# Reading a minibinder's interface with PTS Fru IIA

Let's begin with a histidine. It sits in a loop, and along with a tyrosine, a phenylalanine, a methionine and an isoleucine it forms a largely hydrophobic patch, next to a helix bearing two acidic side chains. This is our site on the target, PTS Fru IIA from Lactobacillales.

Here is the target sequence: MIANYLTAHQIQFCPSVATWQAAIQLAAQPLLQNQTINSQYIDAIIQNVYTNGNYFILLPEIAMAHARPENGSLKNGMSFLKLTQAVFFPHQTPVKIIFVIAGENNAAHLQLIEALADFFSNATLTDQLLSVSNKKDLLHLIEQF

And here is our starting minibinder, 65 residues long: MTKEEFFEKLKELAKDHPEILRLVKKYEKLFDEHPEVILNVMTVIMEAGAGVSVEEIRRRKRQVR

The predicted pose of the binder on its target:
Amino acid sequence: MIANYLTAHQIQFCPSVATWQAAIQLAAQPLLQNQTINSQYIDAIIQNVYTNGNYFILLPEIAMAHARPENGSLKNGMSFLKLTQAVFFPHQTPVKIIFVIAGENNAAHLQLIEALADFFSNATLTDQLLSVSNKKDLLHLIEQF
Amino acid sequence: MTKEEFFEKLKELAKDHPEILRLVKKYEKLFDEHPEVILNVMTVIMEAGAGVSVEEIRRRKRQVR
């Protein structure tokens, strides 16, 4: 359940950011601040976009940002950033929602990916996610999942 | 290729990774309702868990009908 990984301190709403790199950095900040990840993990996520393209944009406007656990994921964690104004990833791909996931090892990493994939496989929940505008409504939505 | 051939290839690539194989079988069952989401999820899972390059998965994904 994603509710087990995502608390109020890991949830951010922001009007806009200038670049997709800044969006990833902002989305990852709660995990950096609580030592779930180090700065190398943020760099690895950004490098993944350069190397592999937009492969972790799973749905229109929604990204599940991650890197390999050995590249600076120290603990298990998840963060959420929603932008009012979309930021553009390479190839003019608009994104408004960025989840960052971090698993301390490969198995934990895959559990977090599975939890989000299960959520995104529900079109009603995904549509509701795109409509939330504050922490309280987001927490309510994920607790009902 | 067909969706069945695609998922059989993913199972072959994941044969030495029991947790990845479980996830491939799980999301294969959801494919018909959510084909684009599931293809994207498979790309992430195979890269993250089985070390299969994103480009290899994309090539096979483009062939699915």

Every structure and binding effect we discuss is computed, and none is measured. Each mutant is built on the best design so far, which I call the baseline, and is compared with it.

## L13→E

We start in the binder's first helix, where L13 makes no lasting contact with the target. With glutamate there, the predicted interaction gains strength over the baseline, so we carry L13→E forward. The glutamate has no lasting contact either, and the interface offers no explanation for the gain.

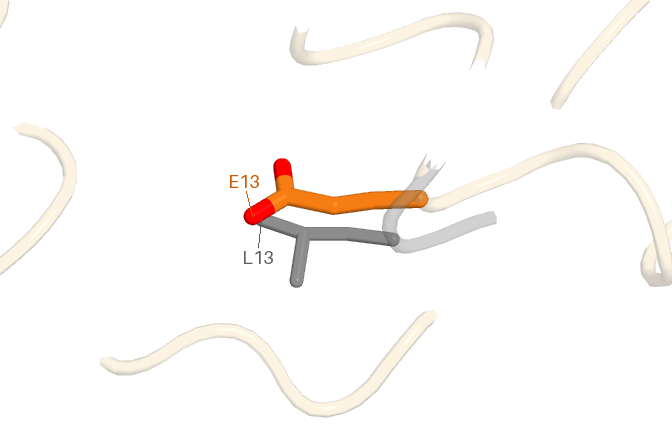
L13→E, with the old side chain gray and the new one orange; target residues, blue in these close-ups, are too distant to appear here. These views use one predicted model apiece and draw its polar contacts as dashes; only those that persist from model to model count as bonds in the text.

## K26→H

K26, in the binder's second helix, forms salt bridges with the target's acidic pair, E114 and D118. If we introduce histidine, binding is expected to stay about the same, and we keep lysine.

Histidine hydrogen-bonds to the target's D118, while binder L23 and E47 pick up contacts. Exposed salt bridges compete with water, which may be why these are so easily traded.

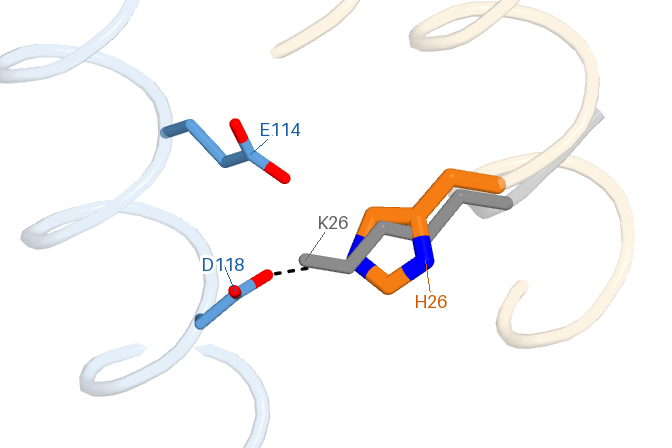
K26→H beside the target's E114 and D118.

## K25→E and V44→I

Now two mutations together. K25, in helix 2, has no regular partner on the target, whereas V44, in helix 3, nestles into our opening patch: the target's Y55, F56, M64, H66 and I113. For predicted binding, the pair is inconsequential, and the baseline stands.

E25 remains unengaged. I44 touches the same patch except for Y55, and binder V41 reaches the target's L58. One hydrophobic arrangement seems to replace a comparable one.

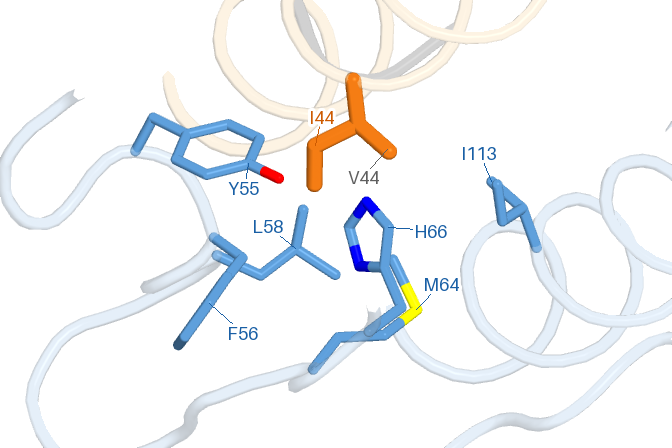
V44→I among the target's Y55, F56, L58, M64, H66 and I113.

## L23→M and G49→N

L23, in helix 2, rests against the target's E114, and G49, in helix 3, just grazes the target's N106. This mutant is a weaker predicted binder than the baseline, so we drop it.

Yet both new side chains touch the target's L110, methionine keeps the E114 contact, and the binder's backbone gains hydrogen bonds to the target's R68. Perhaps a polar asparagine is costly against a leucine, but we cannot separate the two mutations.

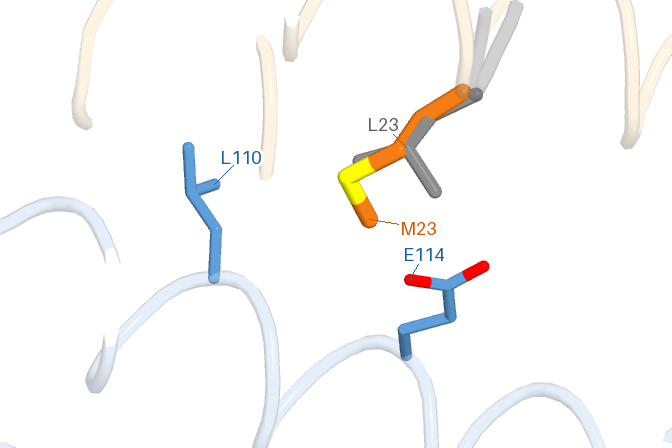
L23→M with the target's L110 and E114.

## V37→L

V37, in helix 3, lies against the target's L59 and F120. With leucine, the modelled interaction is stronger than the baseline's, and V37→L is carried forward.

Leucine keeps both partners and extends to the target's S121. Elsewhere, binder L23 meets the target's L110, and the backbone of binder E47 bonds to the target's R68. The likely reading is that a longer aliphatic side chain fills this hydrophobic corner more fully.

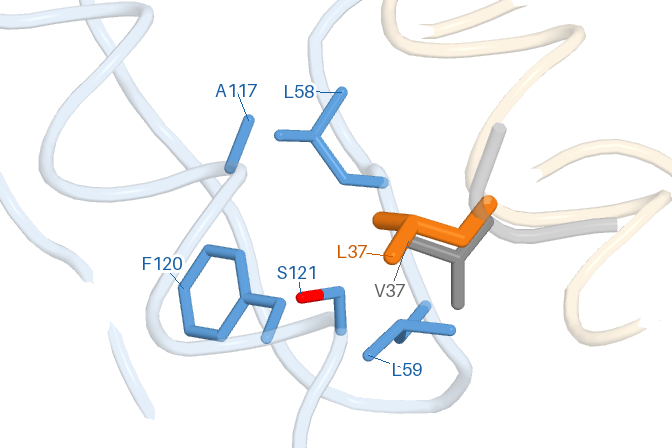
V37→L near the target's L58, L59, A117, F120 and S121.

## A48→Y

Farther along helix 3, A48 only brushes the target's R68, N106, H109 and I113. If we put tyrosine here, predicted binding stays about where it is, so alanine remains.

The ring lies against the target's R68, P69, N106, H109 and L110, and the residue hydrogen-bonds to N106 and, through its backbone, R68. But binder V44 loses the target's I113, and binder E47 loses its salt bridge to R68. Gains and losses may cancel.

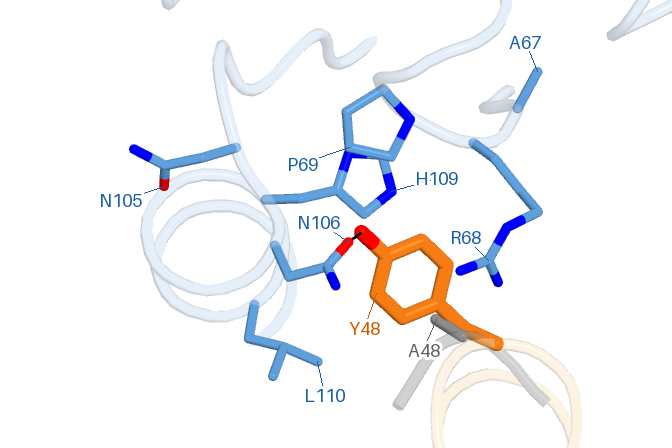
A48→Y with target residues including R68, P69, N106, H109 and L110.

## Y27→R and V44→Y

Y27, in helix 2, covers the target's A117 and hydrogen-bonds to its D118 and the backbone of its E114. V44 currently touches the target's Y55, M64, H66 and I113. For computed binding, this pair is very harmful, and we keep neither.

Arginine still touches A117 and forms salt bridges with both acids, but the backbone bond is gone, as is binder R22's bridge to E114. Y44 adds hydrogen bonds to the target's backbone at Y55 and F56. The new polar contacts may not repay a disturbed helix 2, though either mutation could be responsible.

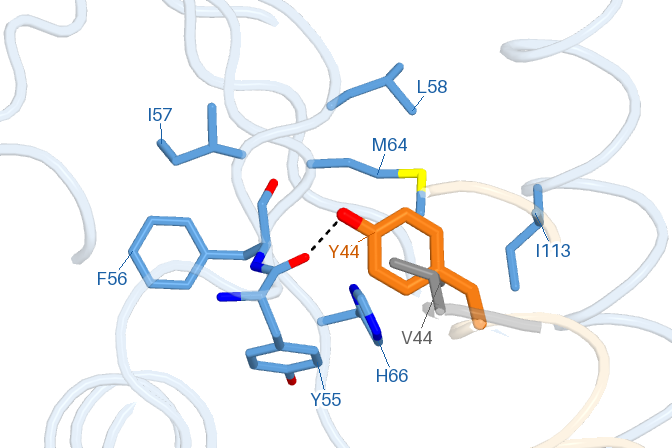
V44→Y among target residues including Y55, F56, M64, H66 and I113.

## V54→H

Over in helix 4, V54 leans on the target's N52 and Y55. The histidine mutant is predicted to be a weaker binder than the baseline, so valine stays.

Histidine has the same partners, but other contacts slip, including the one between binder V44 and the target's Y55. A larger, more polar ring plausibly sits less comfortably here and unsettles its surroundings.

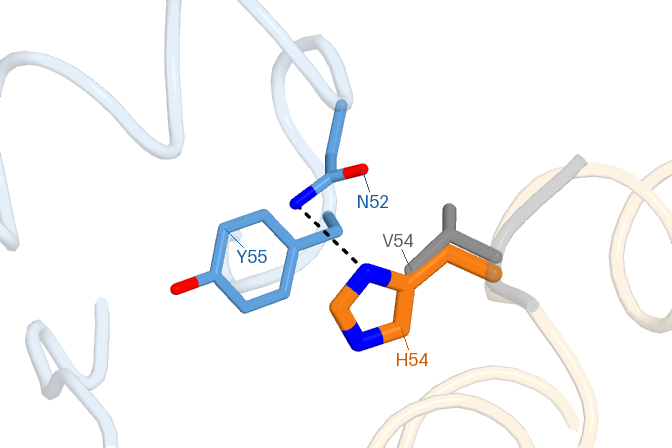
V54→H beside the target's N52 and Y55.

## I20→V and I57→M

I20, in helix 2, touches the target's L110, while I57, in helix 4, has no persistent contact. The predicted interaction gains strength over the baseline, and both mutations come with us.

Valine now only skims L110, and methionine finds no regular partner. The contacts don't explain the improvement, and we cannot credit either mutation alone.

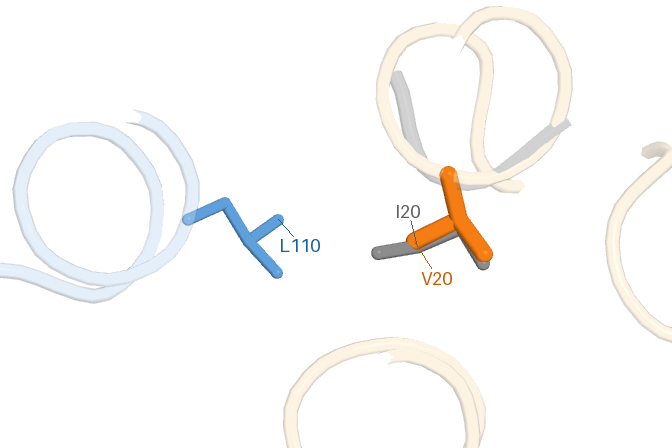
I20→V next to the target's L110.

## Y27→L

Back to binder Y27, with its ring on the target's A117 and its hydrogen bonds to D118 and the E114 backbone. If leucine is introduced, binding is expected to weaken greatly. We keep tyrosine.

Leucine makes neither bond and scarcely reaches the target's L58 and A117. The binder shifts on the target, and its loop residue H34 lets go of the target's S121. Since this is a lone mutation, it suggests that tyrosine's reach and hydroxyl help hold the binder in register.

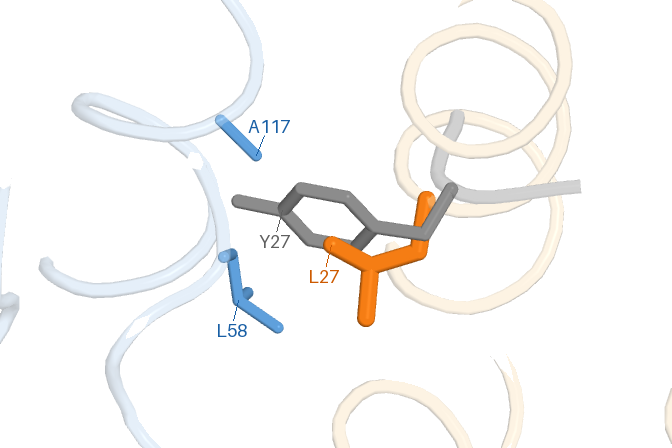
Y27→L near the target's L58 and A117, with the old binder laid onto the new pose.

## R22→K

R22, in helix 2, forms a salt bridge with the target's E114. For modelled binding, the change to lysine makes little difference, and the baseline holds.

Lysine keeps the charge but makes no stable contact. Binder E19 also ceases to sit close to E114, so losing a repulsion may offset losing an attraction.

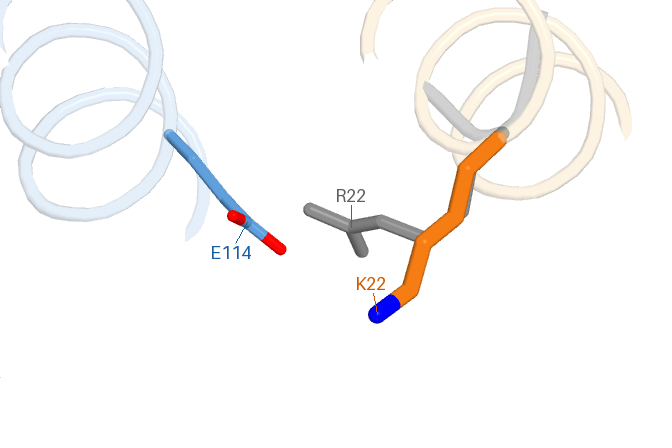
R22→K with the target's E114.

## N40→G

N40, in helix 3, touches the target's L58 and hydrogen-bonds to its backbone. In predicted binding, the glycine mutant is about level with the baseline, which we retain.

Glycine hardly reaches L58, but binder T43 now meets the target's Y55. That may compensate, or the asparagine's bond may simply be worth little.

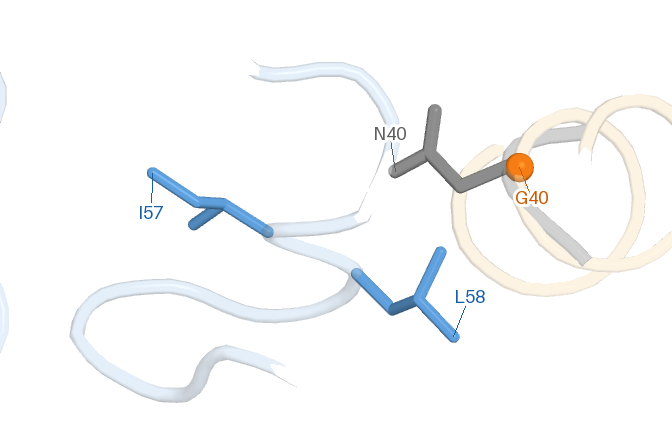
N40→G alongside the target's I57 and L58.

## A48→H

We return to A48 in helix 3, lightly touching the target's R68, N106, H109, L110 and I113. With histidine, the computed interaction keeps the strength of the baseline, and alanine stays.

Histidine contacts the target's P69, H109 and L110 and hydrogen-bonds to N106. Two different rings have now added contacts here without benefit, perhaps because displacing water from this partly polar surface costs what they earn.

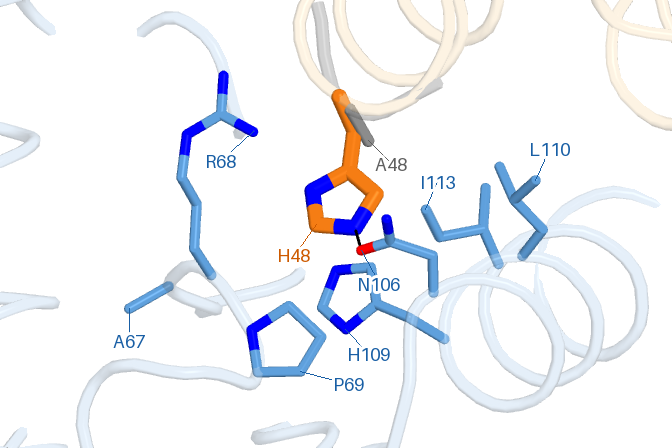
A48→H with target residues including P69, N106, H109 and L110.

## E19→Y and Y27→R

Both positions are in helix 2. E19 sits near the like charge of the target's E114, and Y27 engages the target's A117, D118 and E114 backbone. If we make both mutations, predicted binding weakens, so neither is kept.

Y19 removes the repulsion and touches the target's L110 and Q111. R27 bridges both acids, touches A117 and bonds to the target's S121, while binder R22, L23 and V44 lose contacts. Given the leucine result, losing Y27 is the likelier cause, although this pair doesn't isolate it.

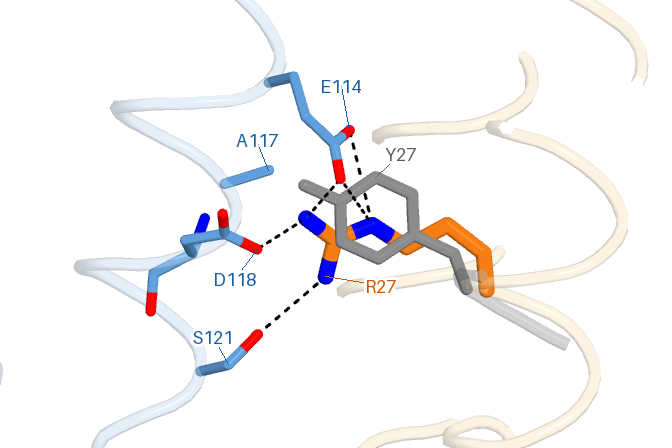
Y27→R with the target's E114, A117, D118 and S121.

## R58→F

R58, in helix 4, hydrogen-bonds to the target's backbone at N52. For predicted binding, phenylalanine is neutral, and we stay with arginine.

The ring gives up that bond and settles against the target's Y55, which binder V44 no longer touches. It looks like an even exchange.

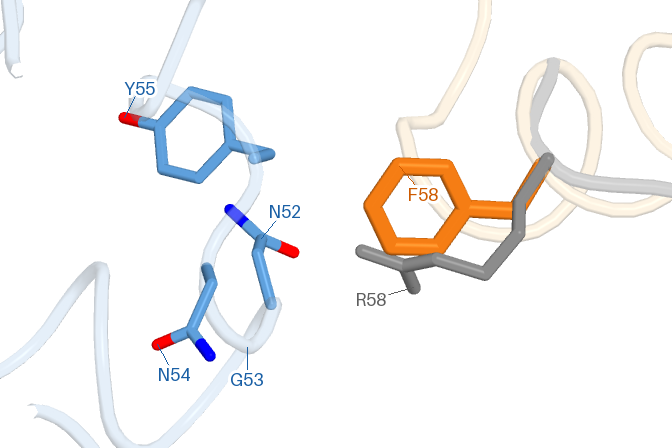
R58→F by the target's N52, G53, N54 and Y55.

## V44→F

Again we take V44 in helix 3, against the target's Y55, M64, H66 and I113. The phenylalanine mutant is modelled as binding much like the baseline, so valine remains.

The ring keeps those partners and adds the target's F56 and L58. The patch apparently accepts bulk without rewarding it, so size at position 44 is unlikely by itself to explain the earlier mutant containing V44→Y.

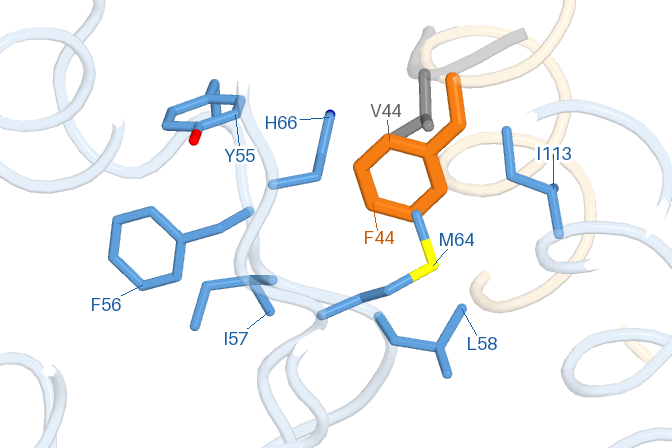
V44→F among target residues including Y55, F56, L58, M64, H66 and I113.

## I45→N and R58→V

I45, in helix 3, sits against the target's I113, and R58, in helix 4, bonds to the target's N52 backbone. The predicted interaction loses strength against the baseline, and we drop both mutations.

Asparagine only grazes the target's L110, valine has no lasting contact, and binder Y27 loses its hydrogen bonds. Phenylalanine at 58 gave up the N52 bond without a net cost, so I suspect the lost hydrophobic contact at 45, though the pair leaves that open.

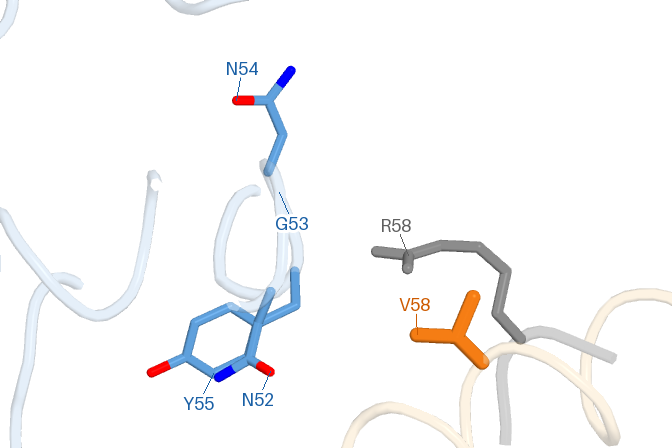
R58→V by the target's N52, G53, N54 and Y55.

## What this target wants

Our best design carries L13→E, I20→V, V37→L and I57→M. It is predicted to bind far better than the start, with a confidently modelled interface.

Here is its sequence: MTKEEFFEKLKEEAKDHPEVLRLVKKYEKLFDEHPELILNVMTVIMEAGAGVSVEEMRRRKRQVR

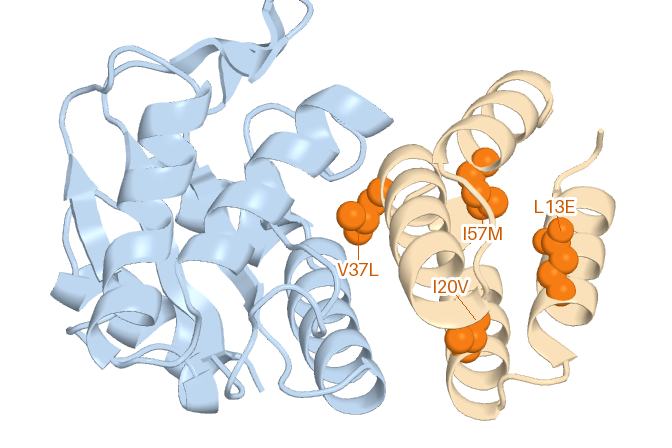
The whole final complex, with the target pale blue, the binder pale orange and the side chains that differ from the start as orange spheres.

So what do the predictions favor? First, tyrosine at binder position 27, lying over the target's A117 and bonding to its D118 and E114 backbone. Every mutant that replaces it fares worse, even when arginine offers salt bridges.

Second, they favor a hydrophobic face on helices 3 and 4: leucine over valine at 37, against the target's L59 and F120; valine over histidine at 54, against its Y55; and probably isoleucine at 45, against its I113. At 44, facing the target's H66, valine is enough, although larger nonpolar side chains are tolerated. They also favor E13 and the pairing of V20 with M57 in the binder, for reasons the contacts don't reveal.

Binder positions 22, 26, 40, 48 and 58 each accept some change with little predicted effect. The predictions argue against replacing Y27, against polar side chains at 54 and probably 45, and against combining L23→M with G49→N. And throughout, they give us no reason to prefer a design merely because it makes more contacts.